# Mutating a minibinder at a strand edge and helix of a Legionella esterase

The site on this Legionella esterase posed two chemical problems at once. An exposed β-strand offered backbone hydrogen bonds to any partner lying in register with it, while the neighbouring helix and loops mixed hydrophobic side chains with histidine, asparagine and aspartate. A binder had to cover the nonpolar surface without stranding the polar groups. All structures and binding effects described here came from a structure prediction model and are plausible estimates, not measurements.

Target sequence: MNIKVPFIENSIFSTVIEVRIGDINYGNHLGHDSVVSFLHEARVRFLKKLGYSELDIEGYGILVTNLIINYLNEAFYFDKILIKIGLGEVKRTSINLIYNAMIRETDKEVANAITTITFYDFTEQKVTRVPKGFLTSVGL

Starting binder, 87 residues: SRADEIRRDLRRALREVRSDDDVDRMEIEVEEVDDDGDMTVVINFGGQTMTVTAEIRGREKLVRASGLMDVDLVLKAFDALFDFMSR

The predicted pose of the binder on its target:
């Protein structure tokens, strides 16, 4: 499998998340599930900065319909994880968000990832178009 | 067989987040990819399909999941596949 996560040249958002003791697995490092939770937290913070939530972007919500993660280096308790988000491919009903996660103090890359977010109309219970207001908010 | 062993390990992991009856009803297909060390699992349940592909390259781990995402199932499948592939 040769799924390549693009390099983020111009990130649209960044945030720092501290590794807490509950994020550590029995192997004494940041767990695979915790990495996914960190990416999710970063996405929520990004949307909040734009005035949105995952349930309300111009009246629509999002679902994650695809996920690609490369786990590169381990992270440990007390590490501060810098997560950058960039825009990938934009389609009619979905957008790829690109993530780079690195240990802030060492610049070691912990993971990189893509999530496909698909816009969903909770009232009509169906997939809908990417809202124009969202595209404008991210500079498109 | 290795396929039977993987399915058994997967069902055990998935029972941490789903009922025994639900896990017993899941159809789990295991595919190994020659030479690349990839392992793909296809889980069919309730008319939905989730595909999880995992690969270990030295210290690097790659995971892809597609289909209608049930995140807690995906994460349990990730861990079970990585544990199996590490033996």
């Amino acid at each position: 499998m040769n799924i390549k996560v693009p390099f983020i040249e111009n990130s649209i958002f960044s945030t720092v998340i501290e590794v807490r003791i509950g994020d550590i697995n029995y192997g004494n490092h940041l767990g695979h599930d915790s990495v996914v939770s960190f990416l999710h937290e970063a996405r929520v913070r990004f949307l909040k900065k734009l005035g949105y939530s995952e349930l309300d972007i111009e009246g629509y919500g999002i679902l994650v319909t695809n996920l690609i993660i490369n786990y590169l280096n381990e992270a440990f308790y007390f590490d501060k994880i810098l997560i950058k988000i960039g825009l990938g491919e934009v389609k009619r009903t979905s957008i790829n968000l690109i993530y780079n996660a690195m240990i802030r103090e060492t610049d070691k890359e912990v993971a990189n990832a893509i999530t496909t977010i698909t816009f969903y109309d909770f009232t009509e219970q169906k997939v809908t178009r990417v809202p124009k207001g969202f595209l404008t908010s991210v500079g498109l | 067989s290795r396929a039977d062993e993987i399915r058994r390990d997967l069902r055990r992991a998935l029972r941490e987040v789903r009922s025994d009856d639900d896990v017993d009803r899941m159809e789990i297909e295991v595919e190994e990819v020659d030479d690349d060390g990839d392992m793909t699992v296809v889980i069919n349940f309730g008319g939905q399909t989730m595909t999880v592909t995992a690969e270990i390259r030295g210290r690097e781990k790659l995971v892809r999941a597609s289909g209608l995402m049930d995140v807690d199932l995906v994460l349990k499948a990730f861990d079970a596949l990585f544990d199996f592939m590490s033996r």

In the starting model, the binder's fourth strand paired with the target strand, with binder K61, V63 and A65 hydrogen-bonded through the backbone to target Y71, I69 and L67, respectively. The binder's third helix lay against target H32, D33 and V36. Each round mutated the running best, initially this design, and was compared with it.

## 1. L62E, V63F and R64K

Together, L62E, V63F and R64K were predicted to reduce affinity. All lay in the pairing strand, where binder L62 had rested on target M1 and N70, and binder R64 on target I3 and I68. The variant could not be placed confidently on the target, and no single mutation could be blamed.

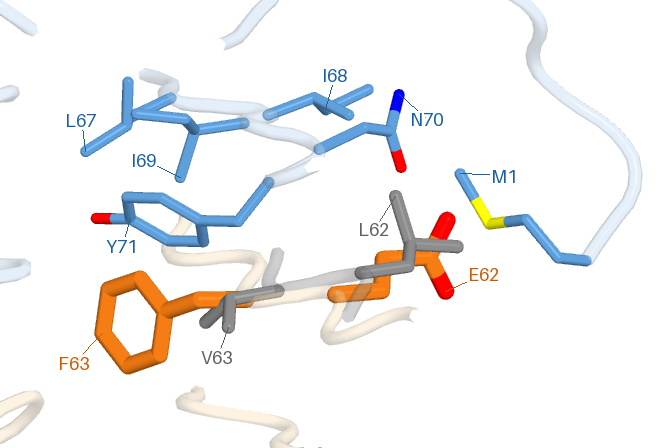
Binder L62E and V63F near target M1 and L67 to Y71, with old side chains gray, new ones orange and target residues blue. Here and below, any dashes link polar atoms that lie close in one sampled model; only those that persist from model to model count as bonds in the text.

## 2. M69F

By the model's reckoning, the M69F variant bound about as well as the running best. The loop methionine had touched target T65 and N66, and phenylalanine also reached target L67. The added contact brought no evident benefit, and methionine was retained.

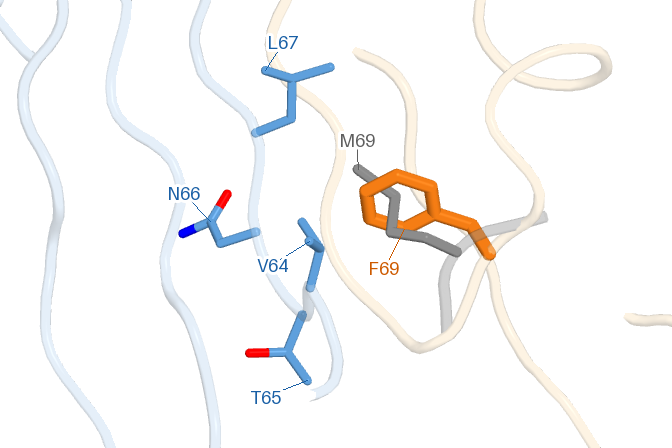
Binder M69F beside target V64, T65, N66 and L67.

## 3. E55R, A65F and G67K

The computed effect of E55R, A65F and G67K on binding was strongly unfavorable. Binder E55, in the third strand, had only grazed target M1, and loop residue G67 had grazed target T65. No reliable pose emerged. A ring at binder position 65 may have crowded the strand pairing, although that mutation was not isolated.

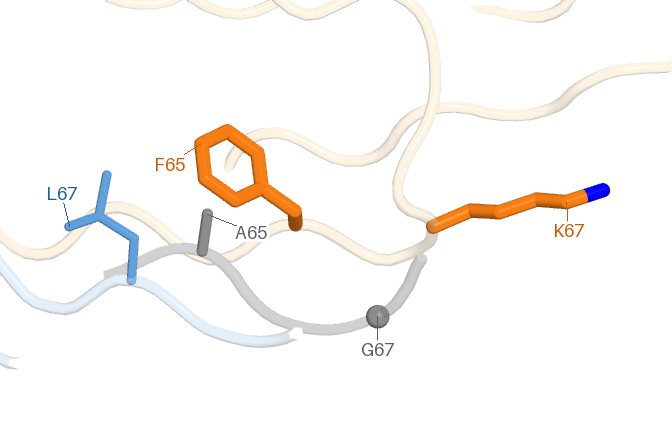
Binder A65F and G67K near target L67.

## 4. E16R, T51V and A65V

Against the running best, E16R, T51V and A65V were predicted to give a far better binder, and all three were carried forward. Binder positions 16, in the first helix, and 51, in the third strand, had no stable target contact before or after. Binder V65 kept alanine's backbone bond to target L67 and now also packed against that leucine.

Elsewhere, binder K76 formed a salt bridge with target D33 and binder D79 bonded to target N25, while binder D38, T53 and R57 lost interactions with target M1. Valine suits β-strands and hydrophobic neighbours, making A65V a plausible contributor, but the credit belonged to the set.

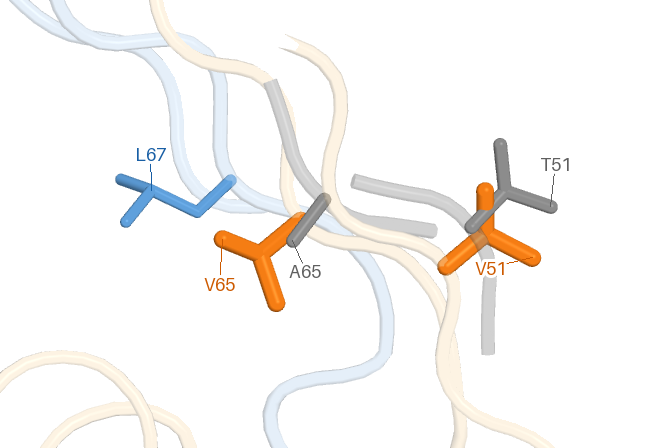
Binder A65V and T51V, shown with target L67.

## 5. V63M

V63M presumably made the binder far inferior to the running best. Methionine preserved the backbone bond to target I69 but lost valine's packing against target Y71, and a new bond from binder E55 to the target M1 backbone did not compensate. The compact, β-branched valine probably fitted here better than a long, flexible chain.

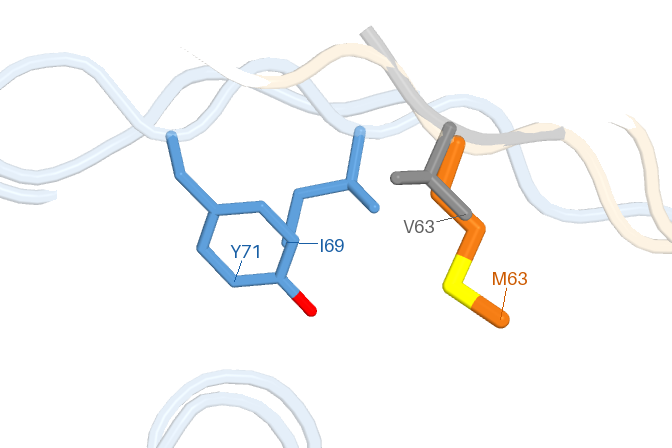
Binder V63M beside target I69 and Y71.

## 6. L75I

L75I was predicted to be strongly affinity-reducing. Leucine in the binder's third helix had touched target D33 and V36, whereas isoleucine reached only V36. Binder F82 gained contact with target Y71, but binder K61 and V63 stopped packing on it, and binder V65 lost its packing on target L67. Moving one branch point apparently disturbed the fit of both helix and strand.

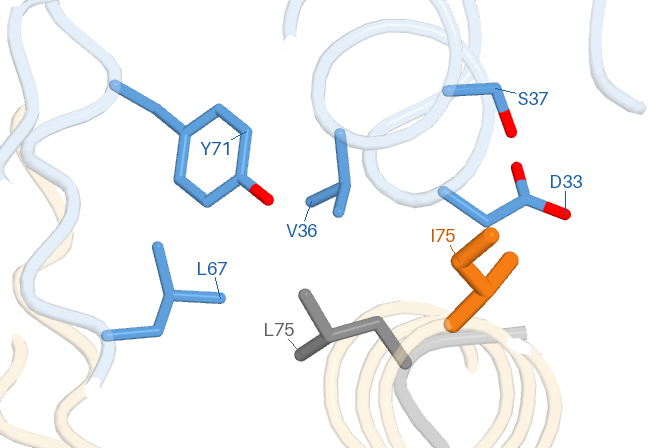
Binder L75I among target D33, V36, S37, L67 and Y71.

## 7. K61Y, L75Y and F82Y

The model rated the K61Y, L75Y and F82Y variant a much weaker binder than the running best. It found no dependable pose. Binder K61 and F82 had both rested on target H32, and binder L75 on the target helix nearby. Tyrosine at position 75 may have been too large for a place sensitive even to isoleucine.

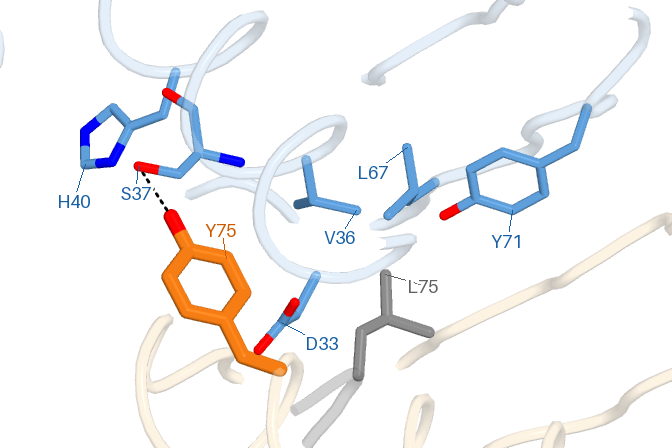
Binder L75Y near target D33, V36, S37, H40, L67 and Y71.

## 8. R57G, K61F and K76R

For R57G, K61F and K76R, the predicted effect on binding was highly unfavorable. The mutations replaced side chains that had contacted target M1, target H32 and Y71, and target D33, respectively. Without a trustworthy pose, their contributions could not be separated.

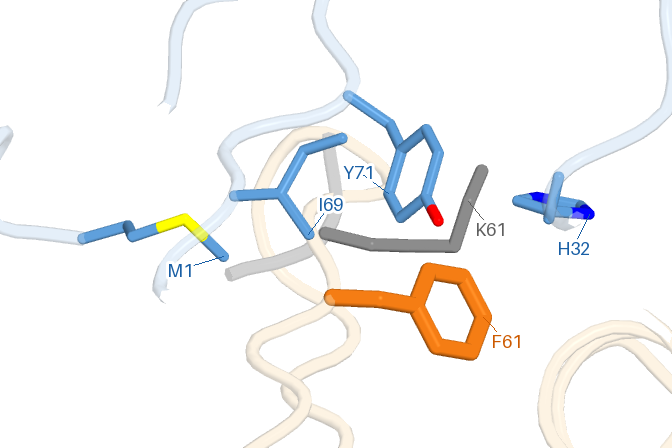
Binder K61F near target M1, H32, I69 and Y71, with the variant laid onto the earlier design's pose.

## 9. K76R

K76R alone was expected to leave a far poorer binder than the running best. Lysine had formed a salt bridge with target D33, but arginine held no steady target contact. The pose shifted, bringing binder V71 onto target H40 and binder F78 onto target V36 and L67, while binder L75 left target D33 and binder D79 left target N25. Since the charge was conserved, arginine's broader end group was the likely difficulty.

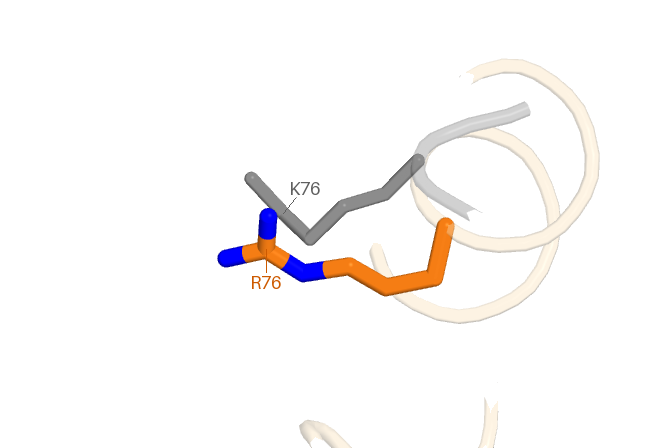
Binder K76R, with the old binder laid onto the new pose and no target residue close enough to be drawn.

## 10. D79N

In predicted binding, D79N fell far below the running best. This aspartate in the third helix had hydrogen-bonded to target N25 and to both the side chain and backbone of target H32. Asparagine merely touched target D33. The binder also lost its K76 salt bridge, its D83 bond to target H29 and its V65 packing on target L67.

Removing a negative charge beside target D33 might have seemed helpful, but the carboxylate's ability to accept hydrogen bonds apparently mattered more.

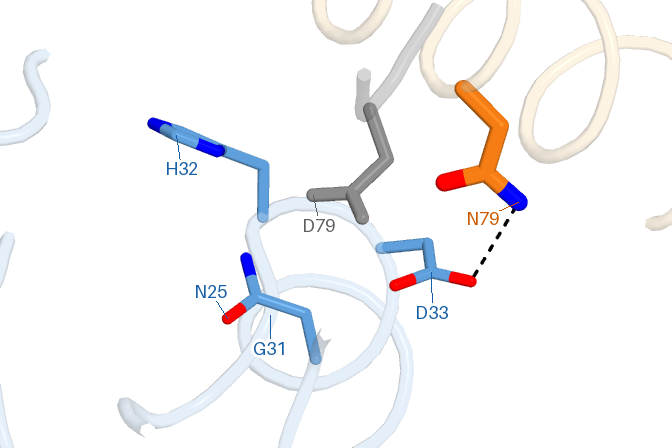
Binder D79N beside target N25, G31, H32 and D33.

## 11. K61R, V63Y and V71A

The combination of K61R, V63Y and V71A was judged sharply affinity-reducing in the prediction. Binder K61 and V63 had both packed on target Y71, while binder V71, in the third helix, had brushed target V36 and L67. The placement became uncertain, possibly because both strand residues had been enlarged.

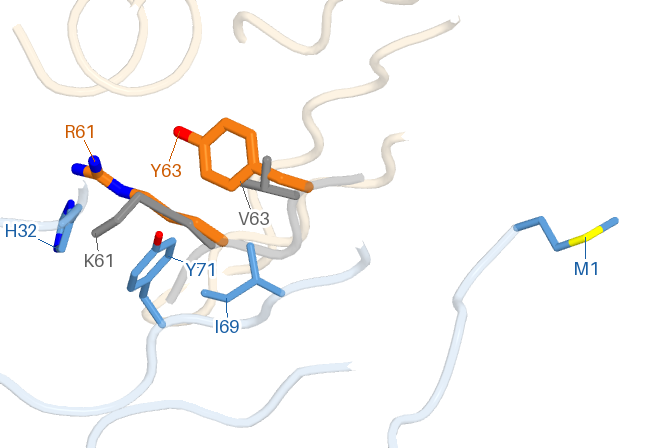
Binder K61R and V63Y near target M1, H32, I69 and Y71.

## 12. V63F

By the model's estimate, the V63F variant bound far more weakly than the running best. This mutation alone left no credible pose, suggesting that a ring could not take valine's place against target Y71. It may therefore also have contributed to the loss in round 1.

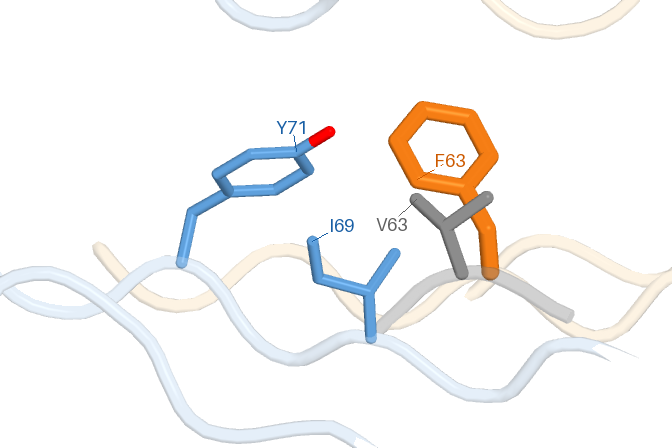
Binder V63F beside target I69 and Y71.

## 13. V65L, D72L and K76Y

When V65L, D72L and K76Y were evaluated, the computed verdict on binding was strongly unfavorable. They enlarged the residue facing target L67 and removed the helix side chains that had bonded to target H40 and D33. No pose was convincing. Extra hydrophobic bulk perhaps could not replace those polar partners.

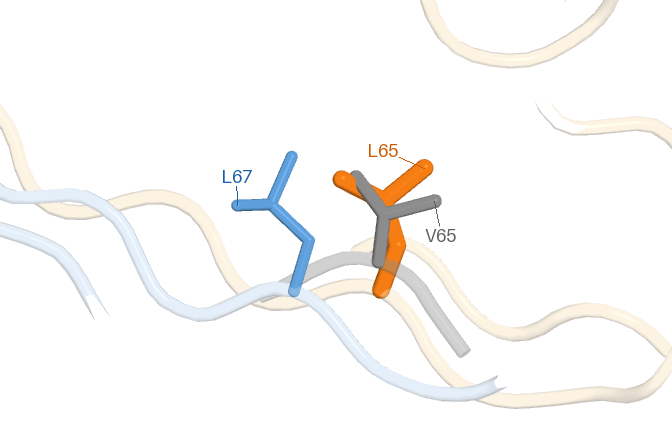
Binder V65L beside target L67.

## 14. K61F, D72L and D83F

Relative to the running best, K61F, D72L and D83F were predicted to yield a much poorer binder. Binder D83, in the third helix, had hydrogen-bonded to target N25 and H29, and binder D72 to target H40. Nonpolar side chains cannot make such bonds, which may explain why no assured pose remained, although K61F could also have contributed.

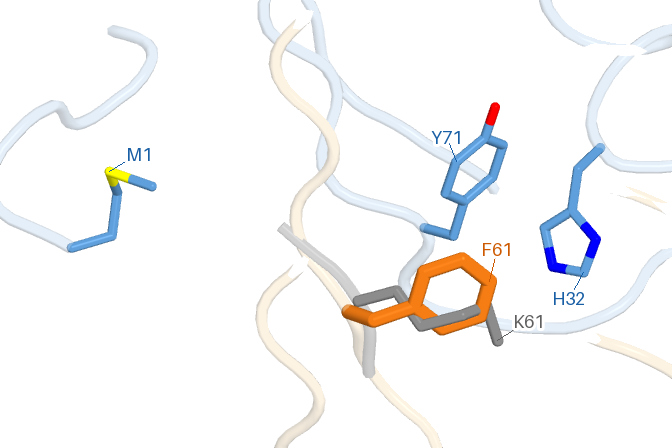
Binder K61F near target M1, H32 and Y71.

## 15. L62Y

L62Y presumably left binding on par with the running best. Leucine had touched target M1, whereas tyrosine lay on target N2 and N70. Binder E55 also gained a bond to the target N2 backbone, and binder V63 packed on target I69. Side chains alternate along a strand, so position 62 faced away from position 63 and seemingly had more room. Leucine was kept.

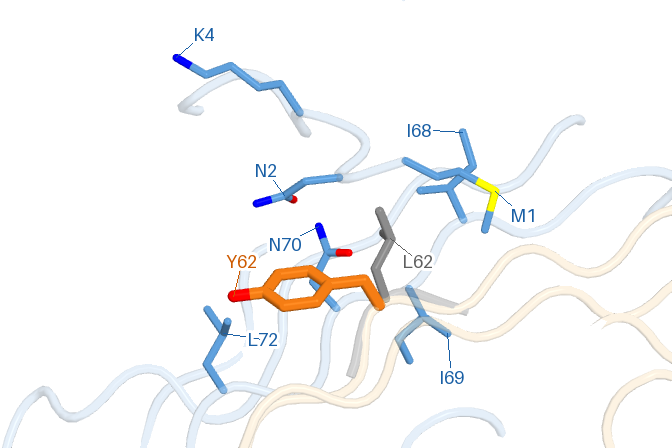
Binder L62Y among target M1, N2, K4, I68, I69, N70 and L72.

## 16. V63F, D72Y and K76Y

V63F, D72Y and K76Y were computed to reduce affinity severely. The variant, which replaced the binder's partners for target H40 and D33 with tyrosines, had no reliable placement. Because V63F had done comparable damage alone, little could be inferred about either tyrosine.

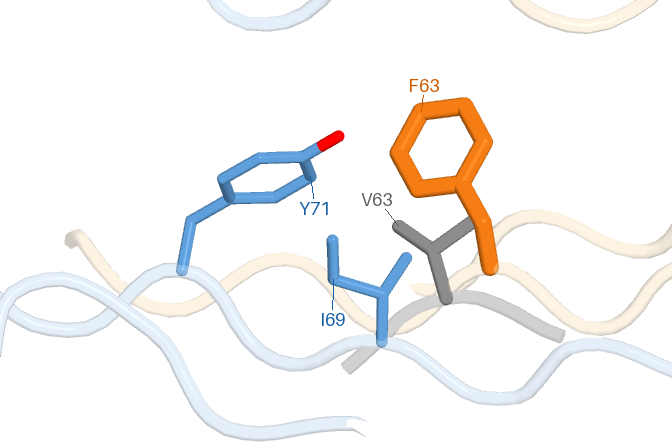
Binder V63F near target I69 and Y71.

## 17. V71F, D79N and F82N

In the model, the V71F, D79N and F82N variant was a far weaker binder than the running best. These helix mutations enlarged a marginal contact and altered two residues that had engaged target H32. The pose was unresolved, and D79N had already proved costly by itself.

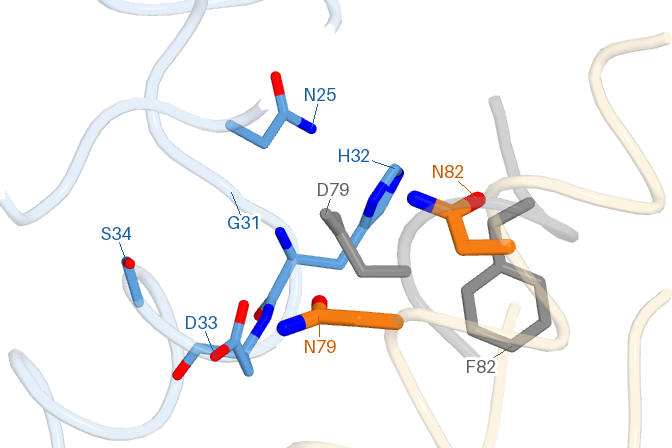
Binder D79N and F82N near target N25, G31, H32, D33 and S34, with the variant laid onto the earlier design's pose.

## 18. D72K

The predicted effect of D72K on binding was favorable, and the variant became the running best. Aspartate had hydrogen-bonded to target H40. Lysine also bonded to that histidine and additionally packed against target V36 and S37, while binder L62 regained contact with target N70. The longer aliphatic chain probably helped by covering the target helix while still ending in a polar group.

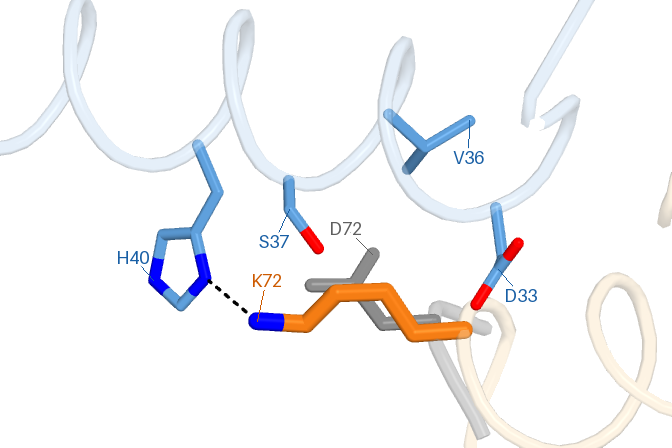
Binder D72K against target D33, V36, S37 and H40.

## 19. E60L, V63N and V65A

E60L, V63N and V65A were predicted to leave a far poorer binder than the running best. These strand positions had packed on target L72, Y71 and L67, respectively, and the variant could not be positioned with confidence. Losing both valines plausibly weakened hydrophobic packing and strand propensity together.

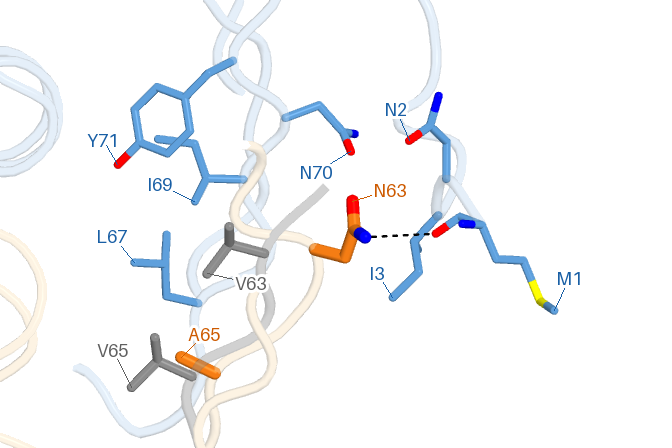
Binder V63N and V65A near target M1, N2, I3, L67, I69, N70 and Y71.

## What the predictions favored at this site

The best design was that of round 18, carrying E16R, T51V, A65V and D72K. It was predicted to bind far better than the starting design, with a confidently modelled interface.

Final binder: SRADEIRRDLRRALRRVRSDDDVDRMEIEVEEVDDDGDMTVVINFGGQTMVVTAEIRGREKLVRVSGLMDVKLVLKAFDALFDFMSR

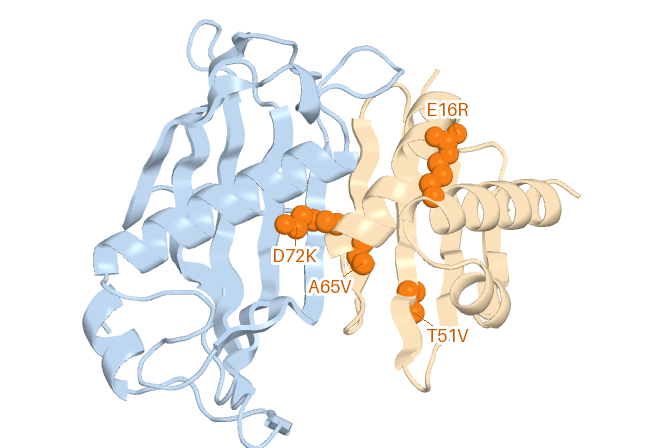
The final complex, with the target pale blue, the binder pale orange and side chains differing from the start as orange spheres.

The predictions favored a strand paired in register, with binder positions 61, 63, 65 and 67 bonded to the backbone of target Y71, I69, L67 and T65. Compact, β-branched valine was preferred at binder position 63, against target Y71. It also appeared to suit position 65, against target L67, though that mutation was never isolated. Binder positions 62 and 69 accepted aromatic rings without gain.

On the binder's helix, the model favored lysine at 72 to cover target V36 and S37 and bond to H40, leucine at 75 against target D33 and V36, and lysine at 76 beside target D33. Binder D79 and D83 supplied carboxylates to target N25, H29 and H32 despite nearby negative charges. Binder K61, F82 and D83 were changed only in combinations, so their individual requirements remained uncertain.

The predictions argued against longer or aromatic side chains at binder position 63, and against treating L75I, K76R or D79N as conservative. Combinations that replaced polar contacts with hydrophobic bulk also fared poorly. The modelled site favored closely fitting side chains that added packing while keeping its hydrogen bonds satisfied.